Client: Which surface of the target does this binder cover? The target is a DUF2442 domain-containing protein from Caldilineaceae, and the binder is a 90-residue minibinder.

Target sequence: MDRLLHPSSADIAGGYHTADPLTWPPEFVLAVTAVEHVAAHRLRLTFSDGYAREIDFEPFLTSSVHPQIRQFLDLENFLDFRLEDGDLVWGEYELCFAIADLYTGQL

Starting binder: EEELEEIKEEILEFFEEMLAELEERFEEFKERRDELDRDLYIMLENNLNRLRAIKEQFEGAKDPTKIEIVLKEWKRQGKHFAKQIEIFAQ

This is the structural model for those sequences.
């Protein structure tokens, strides 16, 4: 129970759980620490401050005309993601969102 | 102390050179954005903006631990963005 895993959300509620992580103390390093497949193209991400968010990647994927993005509509390709030093990455970085965008859910 | 500031200045110059190169490549990519995926363009622009923010954090960093953390973040984000631009700037 470490309040979303680690930092006490009550003790730092004004800092790390806002919708804009760019207002956080500059020494904090935001990272993805866990990923869970929920269904279809939906993933639940847990971040280094213990916050968790579910994101639906399908709108981004379907809106693209670029084949190197659309390949991830295939669930086998989509589920072959990995965490690299706290970043959520697909393939050879074709899909790699700024971690602040993942945190706010604004893709 | 004085040694840390010299190292910081050298690293900052490196950041500025790398960022300028990446910004130049992104400007070339923007010339092709007329019918490009709006969301893809936004993803790439946000990644570049993240690098800019990391440079600003480095400029303000005075603590060796903070400097190390910011350097790790720069290397990580710079690698990803450089690869993305290479892929989509064809």
């Amino acid at each position: 129970m470490d309040r979303l895993l680690h930092p006490s959300s009550a003790d730092i509620a004004g800092g790390y759980h806002t919708a804009d992580p760019l207002t956080w103390p500059p020494e904090f390093v935001l990272a993805v620490t866990a990923v869970e497949h929920v269904a279809a193209h939906r993933l639940r991400l847990t971040f280094s401050d213990g916050y968790a968010r579910e994101i639906d990647f399908e709108p981004f994927l379907t809106s693209s005309v670029h084949p190197q993005i659309r390949q991830f509509l295939d669930l086998e390709n989509f589920l072959d993601f990995r965490l690299e030093d706290g970043d959520l990455v697909w393939g050879e970085y074709e899909l790699c969102f700024a971690i602040a965008d993942l945190y706010t859910g604004q893709l | 102390e004085e040694e840390l500031e010299e190292i910081k200045e050298e690293i900052l110059e490196f950041f500025e050179e790398m960022l300028a190169e990446l910004e130049e490549r992104f400007e070339e990519f923007k010339e092709r954005r007329d019918e490009l995926d709006r969301d893809l363009y936004i993803m790439l622009e946000n990644n570049l903006n993240r690098l800019r923010a990391i440079k600003e954090q480095f400029e303000g960093a005075k603590d060796p631990t903070k400097i190390e953390i910011v350097l790790k973040e720069w290397k990580r984000q710079g690698k990803h963005f450089a690869k993305q631009i290479e892929i989509f700037a064809q």

Consultant: It covers a patch made mostly of loops, mixing acidic side chains, hydrophobic groups and exposed backbone. The binder's second and third helices make most of the contacts. All the structures and outcomes here come from computation, and none is measured.

Client: Compare each binder mutant with the reference, meaning the best design so far. Would glutamine 84 to alanine with isoleucine 87 to asparagine help or hurt?

Consultant: Hurt, by prediction. Ala84 gives up glutamine's hydrogen bonds to the backbone of target Tyr93 and Cys96. Asn87 trades packing against target Glu92 and Glu94 for a bond to the Glu92 backbone. Either replacement could be responsible.

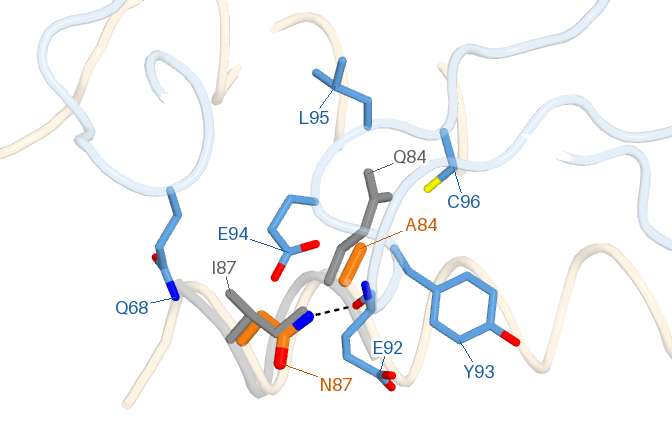
Glutamine 84 to alanine and isoleucine 87 to asparagine near target Glu92, Tyr93 and Cys96, with old side chains gray, new ones orange and target residues blue. The close-ups each come from a single predicted structure, whose polar contacts are dashed; the description keeps to bonds found in a majority of the models.

Client: Is binding stronger or weaker with aspartate 37 to asparagine and isoleucine 87 to tyrosine?

Consultant: Weaker, as modelled. In the reference, binder Asp37 hydrogen-bonds to target Ser64 and the backbone of Val65 and His66. The mutant cannot be placed reliably, so its contacts are unknown.

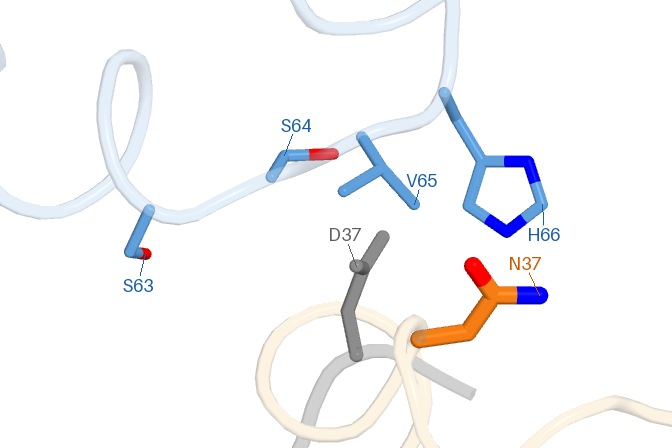
Aspartate 37 to asparagine beside target Ser64, Val65 and His66.

Client: Is arginine 76 to glutamine with phenylalanine 88 to valine a gain, a loss or neutral?

Consultant: A large predicted loss, with no dependable bound arrangement. Glutamine cannot keep arginine's salt bridge to target Asp87, and valine may be too short to cover target His66, Ile69 and Glu94 as phenylalanine does. Their effects cannot be separated.

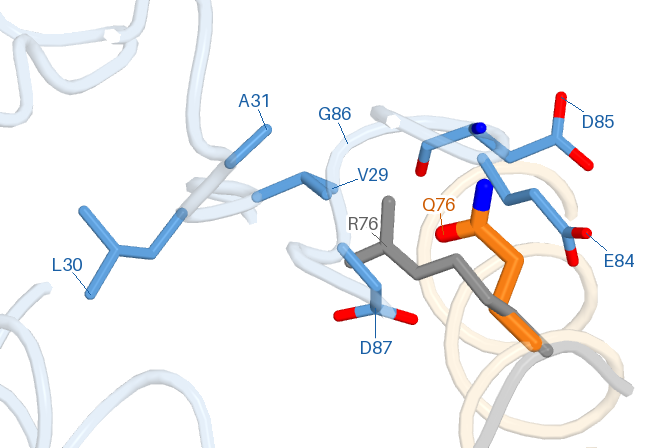
Arginine 76 to glutamine, overlaid on the reference pose, near target Asp85 and Asp87.

Client: Better, worse or a tie for glutamine 84 to glutamate with isoleucine 87 to valine?

Consultant: Far worse in the prediction, and the placement is uncertain. Glutamate lacks the amide hydrogens that glutamine can donate to the target backbone, and its charge probably suits this acidic region poorly. Valine also trims a side chain that rests against target Glu92 and Glu94.

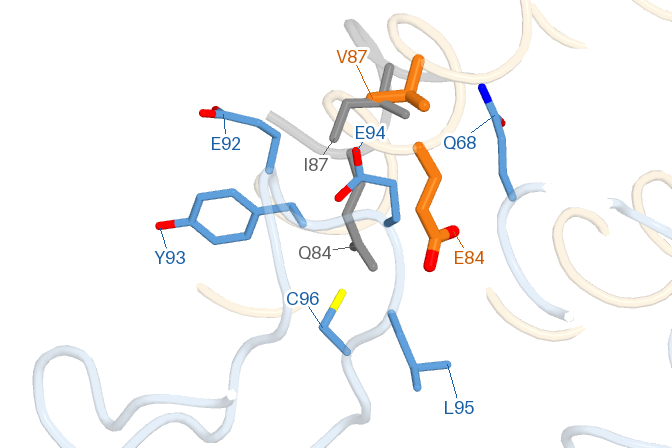
Glutamine 84 to glutamate and isoleucine 87 to valine beside target Glu92, Tyr93, Glu94 and Cys96.

Client: How would aspartate 39 to alanine with lysine 66 to arginine change engagement?

Consultant: It greatly strengthens predicted engagement, and this mutant becomes the reference. Ala39 loses a hydrogen bond to target Ser63 but sits against it and Phe60, perhaps sparing the cost of burying a charge beside an aromatic ring. Where lysine touches target Glu27, Arg66 lies against target Pro26 and bonds to its backbone. Neither replacement earns the credit alone.

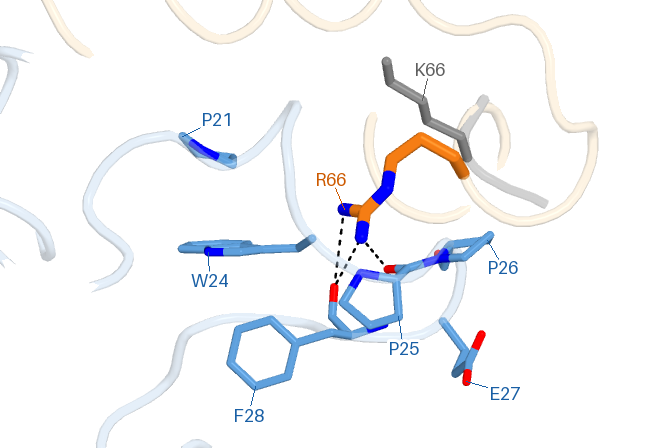
Lysine 66 to arginine near target Pro26 and Glu27, with the old binder overlaid on the new pose.

Client: Suppose we change phenylalanine 88 to leucine. Is the binder poorer?

Consultant: No, it is predicted to be better, and Leu88 joins the reference. It keeps the packing against target His66, Ile69 and Glu94, loses that with Gln68, and adds a backbone hydrogen bond with His66. A smaller hydrophobic group may let the helix end settle more comfortably.

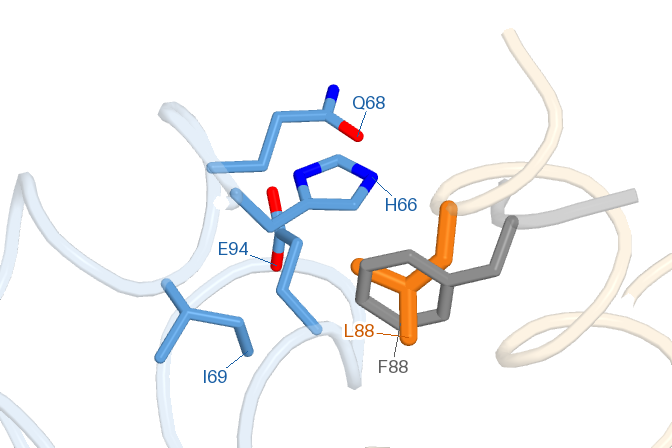
Phenylalanine 88 to leucine among target His66, Gln68, Ile69 and Glu94.

Client: Would alanine 53 to glutamate with aspartate 63 to arginine help or hurt?

Consultant: Neither, really, in the model, so the reference stays. Glu53 loses alanine's contact with target Ala13, while Arg63 newly touches target Pro26 and forms a salt bridge with Glu27. The effects may cancel, or both may be small.

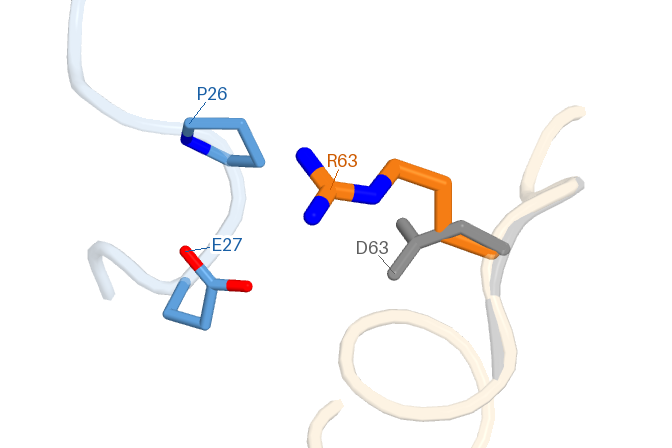
Aspartate 63 to arginine near target Pro26 and Glu27, with the old binder overlaid on the new pose.

Client: Stronger or weaker for aspartate 37 to lysine?

Consultant: Much weaker, by prediction. Lys37 still touches target Ser63, Ser64 and Val65, but aspartate's hydrogen bonds disappear. This target loop seems to need a short acceptor, whereas lysine is a long, positive donor.

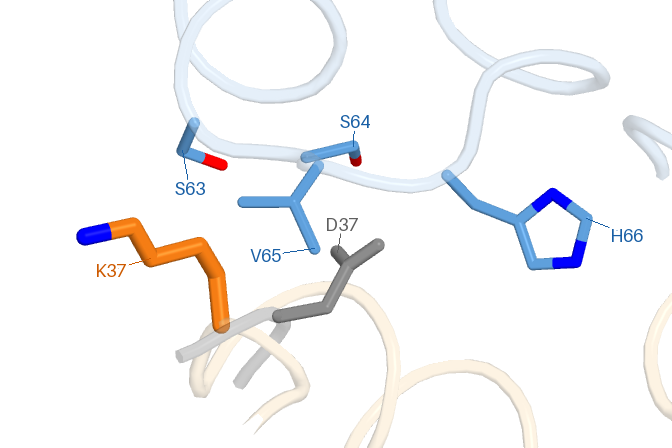
Aspartate 37 to lysine beside target Ser63 through His66.

Client: Gain, loss or neutral for aspartate 37 to asparagine alone?

Consultant: A computed loss. Asn37 bonds to the backbone of target Ser63 in place of the network with Ser64, Val65 and His66. The two side chains are similar in size, which suggests that the charged carboxylate itself matters.

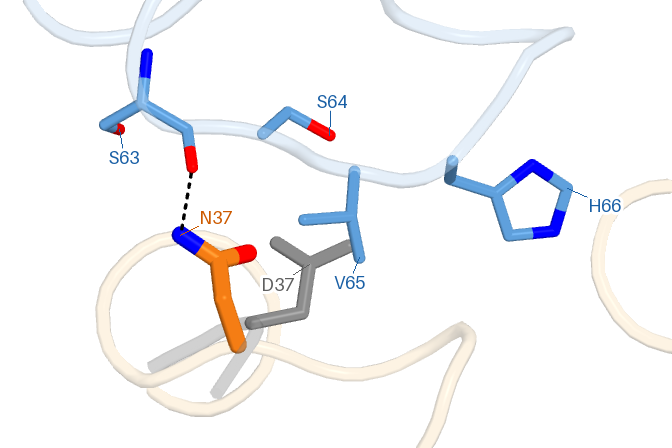
Aspartate 37 to asparagine beside target Ser63 through His66.

Client: How do you tag glutamine 57 to histidine with lysine 83 to glutamate: better, worse or tie?

Consultant: Worse, as predicted. Binder position 57 still touches target Tyr16, and 83 still touches target Tyr93, so the contacts do not explain it. Repulsion between binder Glu83 and the acidic surface is one possibility.

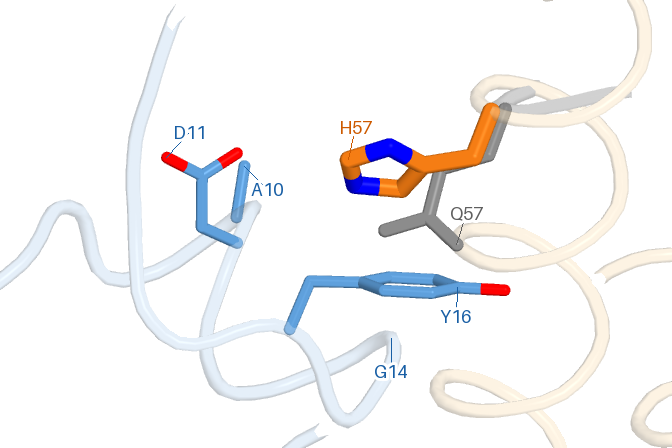
Glutamine 57 to histidine near target Tyr16.

Client: What do arginine 50 to aspartate and isoleucine 69 to valine do to engagement?

Consultant: They sharply weaken modelled engagement. The reference's Arg50 forms a salt bridge with target Asp87 and lies against Ala98 and Ile99. Asp50 keeps only the Ala98 contact and may repel Asp87. Binder position 69 also moves from target Glu27 to Val29, so the charge reversal is not isolated.

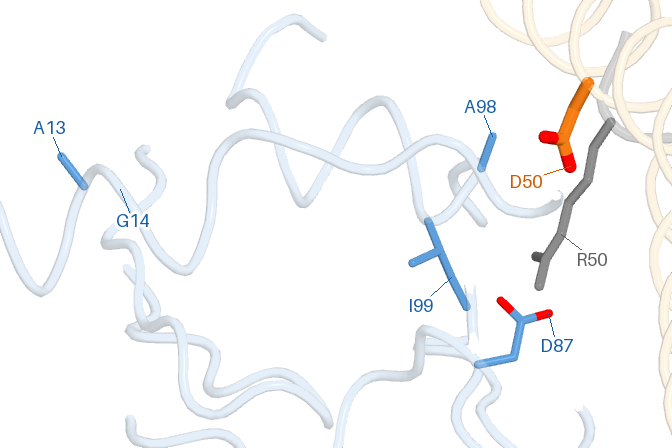
Arginine 50 to aspartate near target Asp87, Ala98 and Ile99.

Client: With arginine 50 to isoleucine and glutamine 84 to arginine, would the binder be poorer?

Consultant: Yes, far poorer by prediction, with no trustworthy placement. Isoleucine cannot form the salt bridge to target Asp87, and arginine may be too long for glutamine's place against the backbone of target Tyr93 and Cys96.

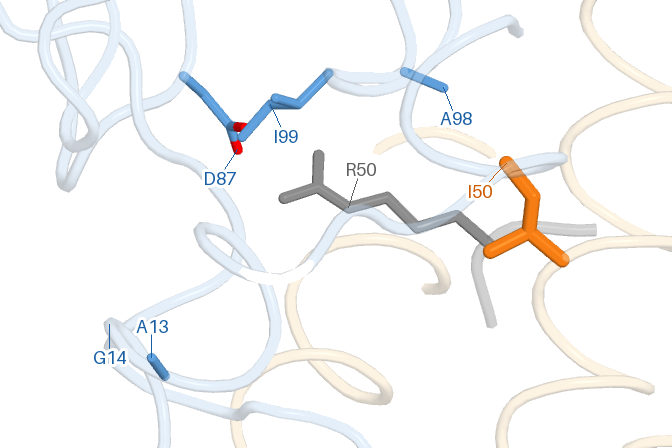
Arginine 50 to isoleucine near target Asp87, Ala98 and Ile99.

Client: Does isoleucine 69 to valine with arginine 76 to isoleucine help or hurt?

Consultant: It is predicted to help, and both replacements enter the reference. Val69 keeps the contact with target Glu27. Ile76 still rests on target Asp85 but loses the salt bridge to Asp87 and the bonds to the Glu84 and Asp85 backbone. Binder Ile87 gains a backbone hydrogen bond with target Gln68.

These contacts explain little of the gain, though binder Arg50 already pairs with target Asp87 and may make a second arginine dispensable. Valine's presence here also points toward Asp50 as the problem in the earlier pairing.

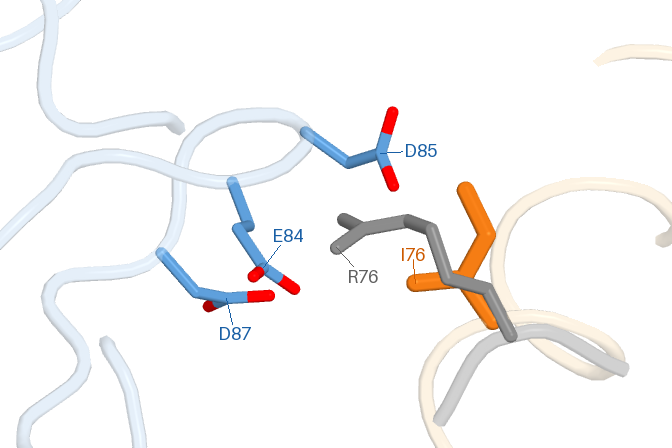
Arginine 76 to isoleucine near target Glu84, Asp85 and Asp87.

Client: Stronger or weaker with glutamate 56 to arginine and histidine 80 to asparagine?

Consultant: Much weaker, as computed. Glu56 has no steady partner, and Arg56 only grazes target Asp20. Asn80 exchanges histidine's packing against target Tyr93 for a bond to its backbone. The binder shifts and loses contacts with target Val65 and His66. The histidine ring may help hold its orientation, though either replacement could contribute.

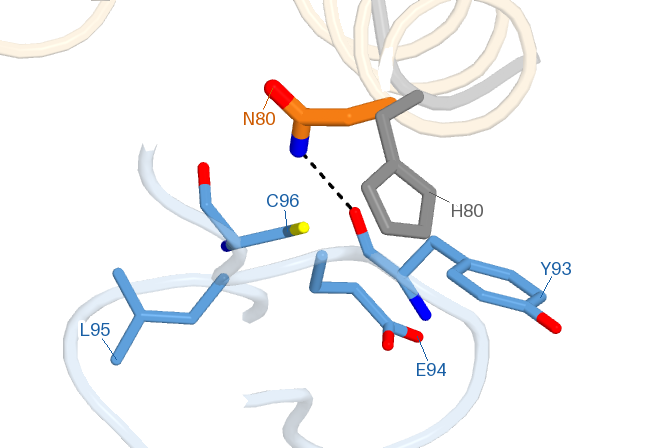
Histidine 80 to asparagine near target Tyr93, with the old binder overlaid on the new pose.

Client: Would you label lysine 62 to arginine with aspartate 63 to arginine a gain, a loss or neutral?

Consultant: Neutral in the prediction, so neither is kept. Position 62 has no lasting target contact either way. Asp63 rests on target Pro26, while Arg63 merely brushes it and Leu22. This binder loop appears tolerant.

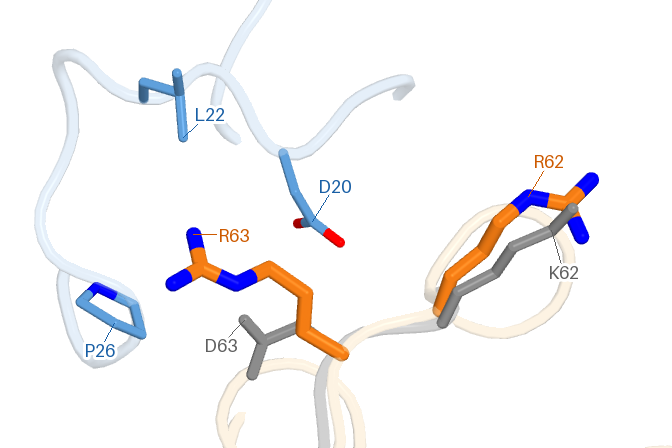
Lysine 62 to arginine and aspartate 63 to arginine near target Leu22 and Pro26.

Client: Is glutamine 57 to valine with glutamine 84 to lysine better, worse or a tie?

Consultant: Far worse, as modelled. Position 57 has no stable target contact in either design. Lys84 keeps the bond to the backbone of target Tyr93 but loses the packing there and the bond to Cys96, and the binder shifts. Lysine probably cannot bridge both backbone sites as the amide does.

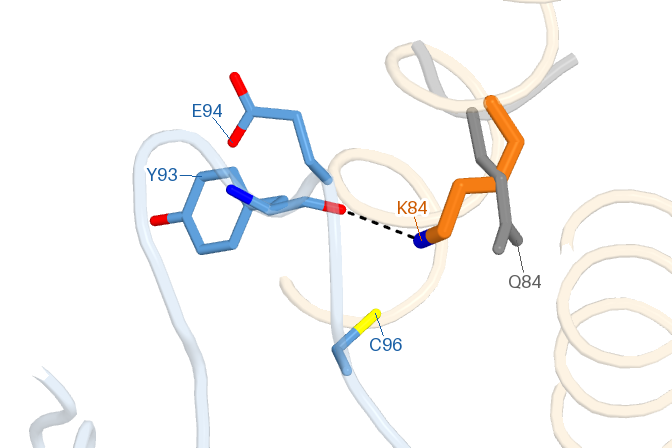
Glutamine 84 to lysine near target Tyr93 and Cys96, with the old binder overlaid on the new pose.

Client: How does engagement change with glutamate 35 to lysine and leucine 40 to glutamate?

Consultant: Predicted engagement weakens greatly, and no reliable complex emerges. In the reference, Glu35 touches target Val65, and Leu40 covers target His66 and Ile69. Burying a charge in leucine's place is plausibly costly, but Lys35 may share the blame.

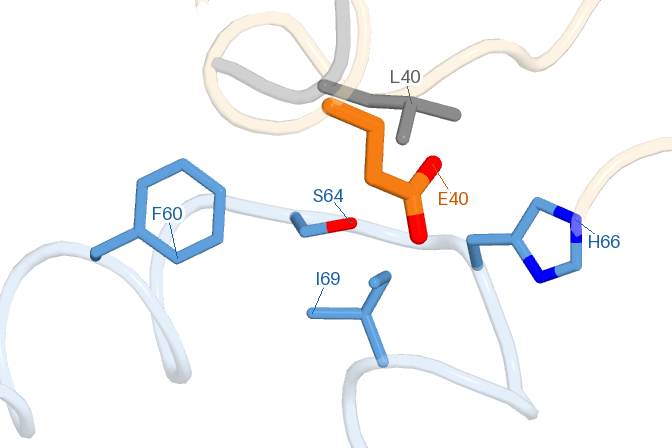
Leucine 40 to glutamate, overlaid on the reference pose, near target His66 and Ile69.

Client: Which design is best overall?

Consultant: The one combining aspartate 39 to alanine, lysine 66 to arginine, isoleucine 69 to valine, arginine 76 to isoleucine and phenylalanine 88 to leucine. Its predicted binding is far better than the starting design's, and its interface is modelled with confidence.

Final binder: EEELEEIKEEILEFFEEMLAELEERFEEFKERRDELDRALYIMLENNLNRLRAIKEQFEGAKDPTRIEVVLKEWKIQGKHFAKQIEILAQ

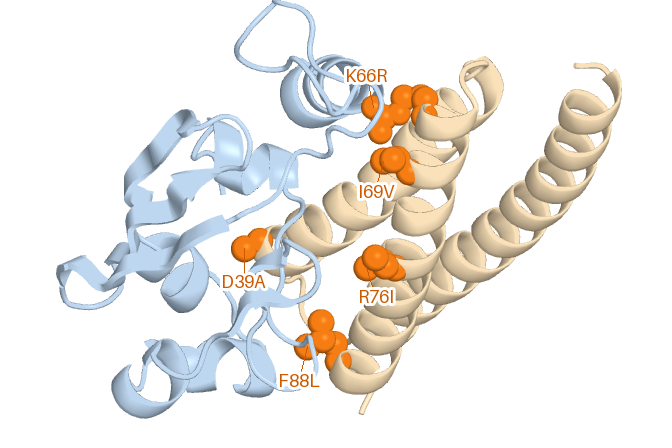
The final complex, with the target pale blue, the binder pale orange and side chains that differ from the start as orange spheres.

Client: What does this target want from a binder?

Consultant: The predictions favor polar groups that fit its exposed backbone. The clearest case is binder Asp37, a short carboxylate against target Ser64 through His66. Gln84 offers a neutral amide to target Tyr93 and Cys96, and every mutant replacing it fares worse, though each carries a second change.

They also favor leucine over phenylalanine at binder position 88. From paired replacements, they support nonpolar Ala39 and Leu40 near target Phe60 and Ile69, Arg50 for target Asp87, Arg66 for target Pro26, the His80 ring against target Tyr93, and binder Val69 together with Ile76.

They disfavor asparagine or lysine at binder position 37 and, less certainly, charge at 84 or acids at 40, 50 and 83. Simply adding positive charge against this acidic surface brings no consistent predicted gain.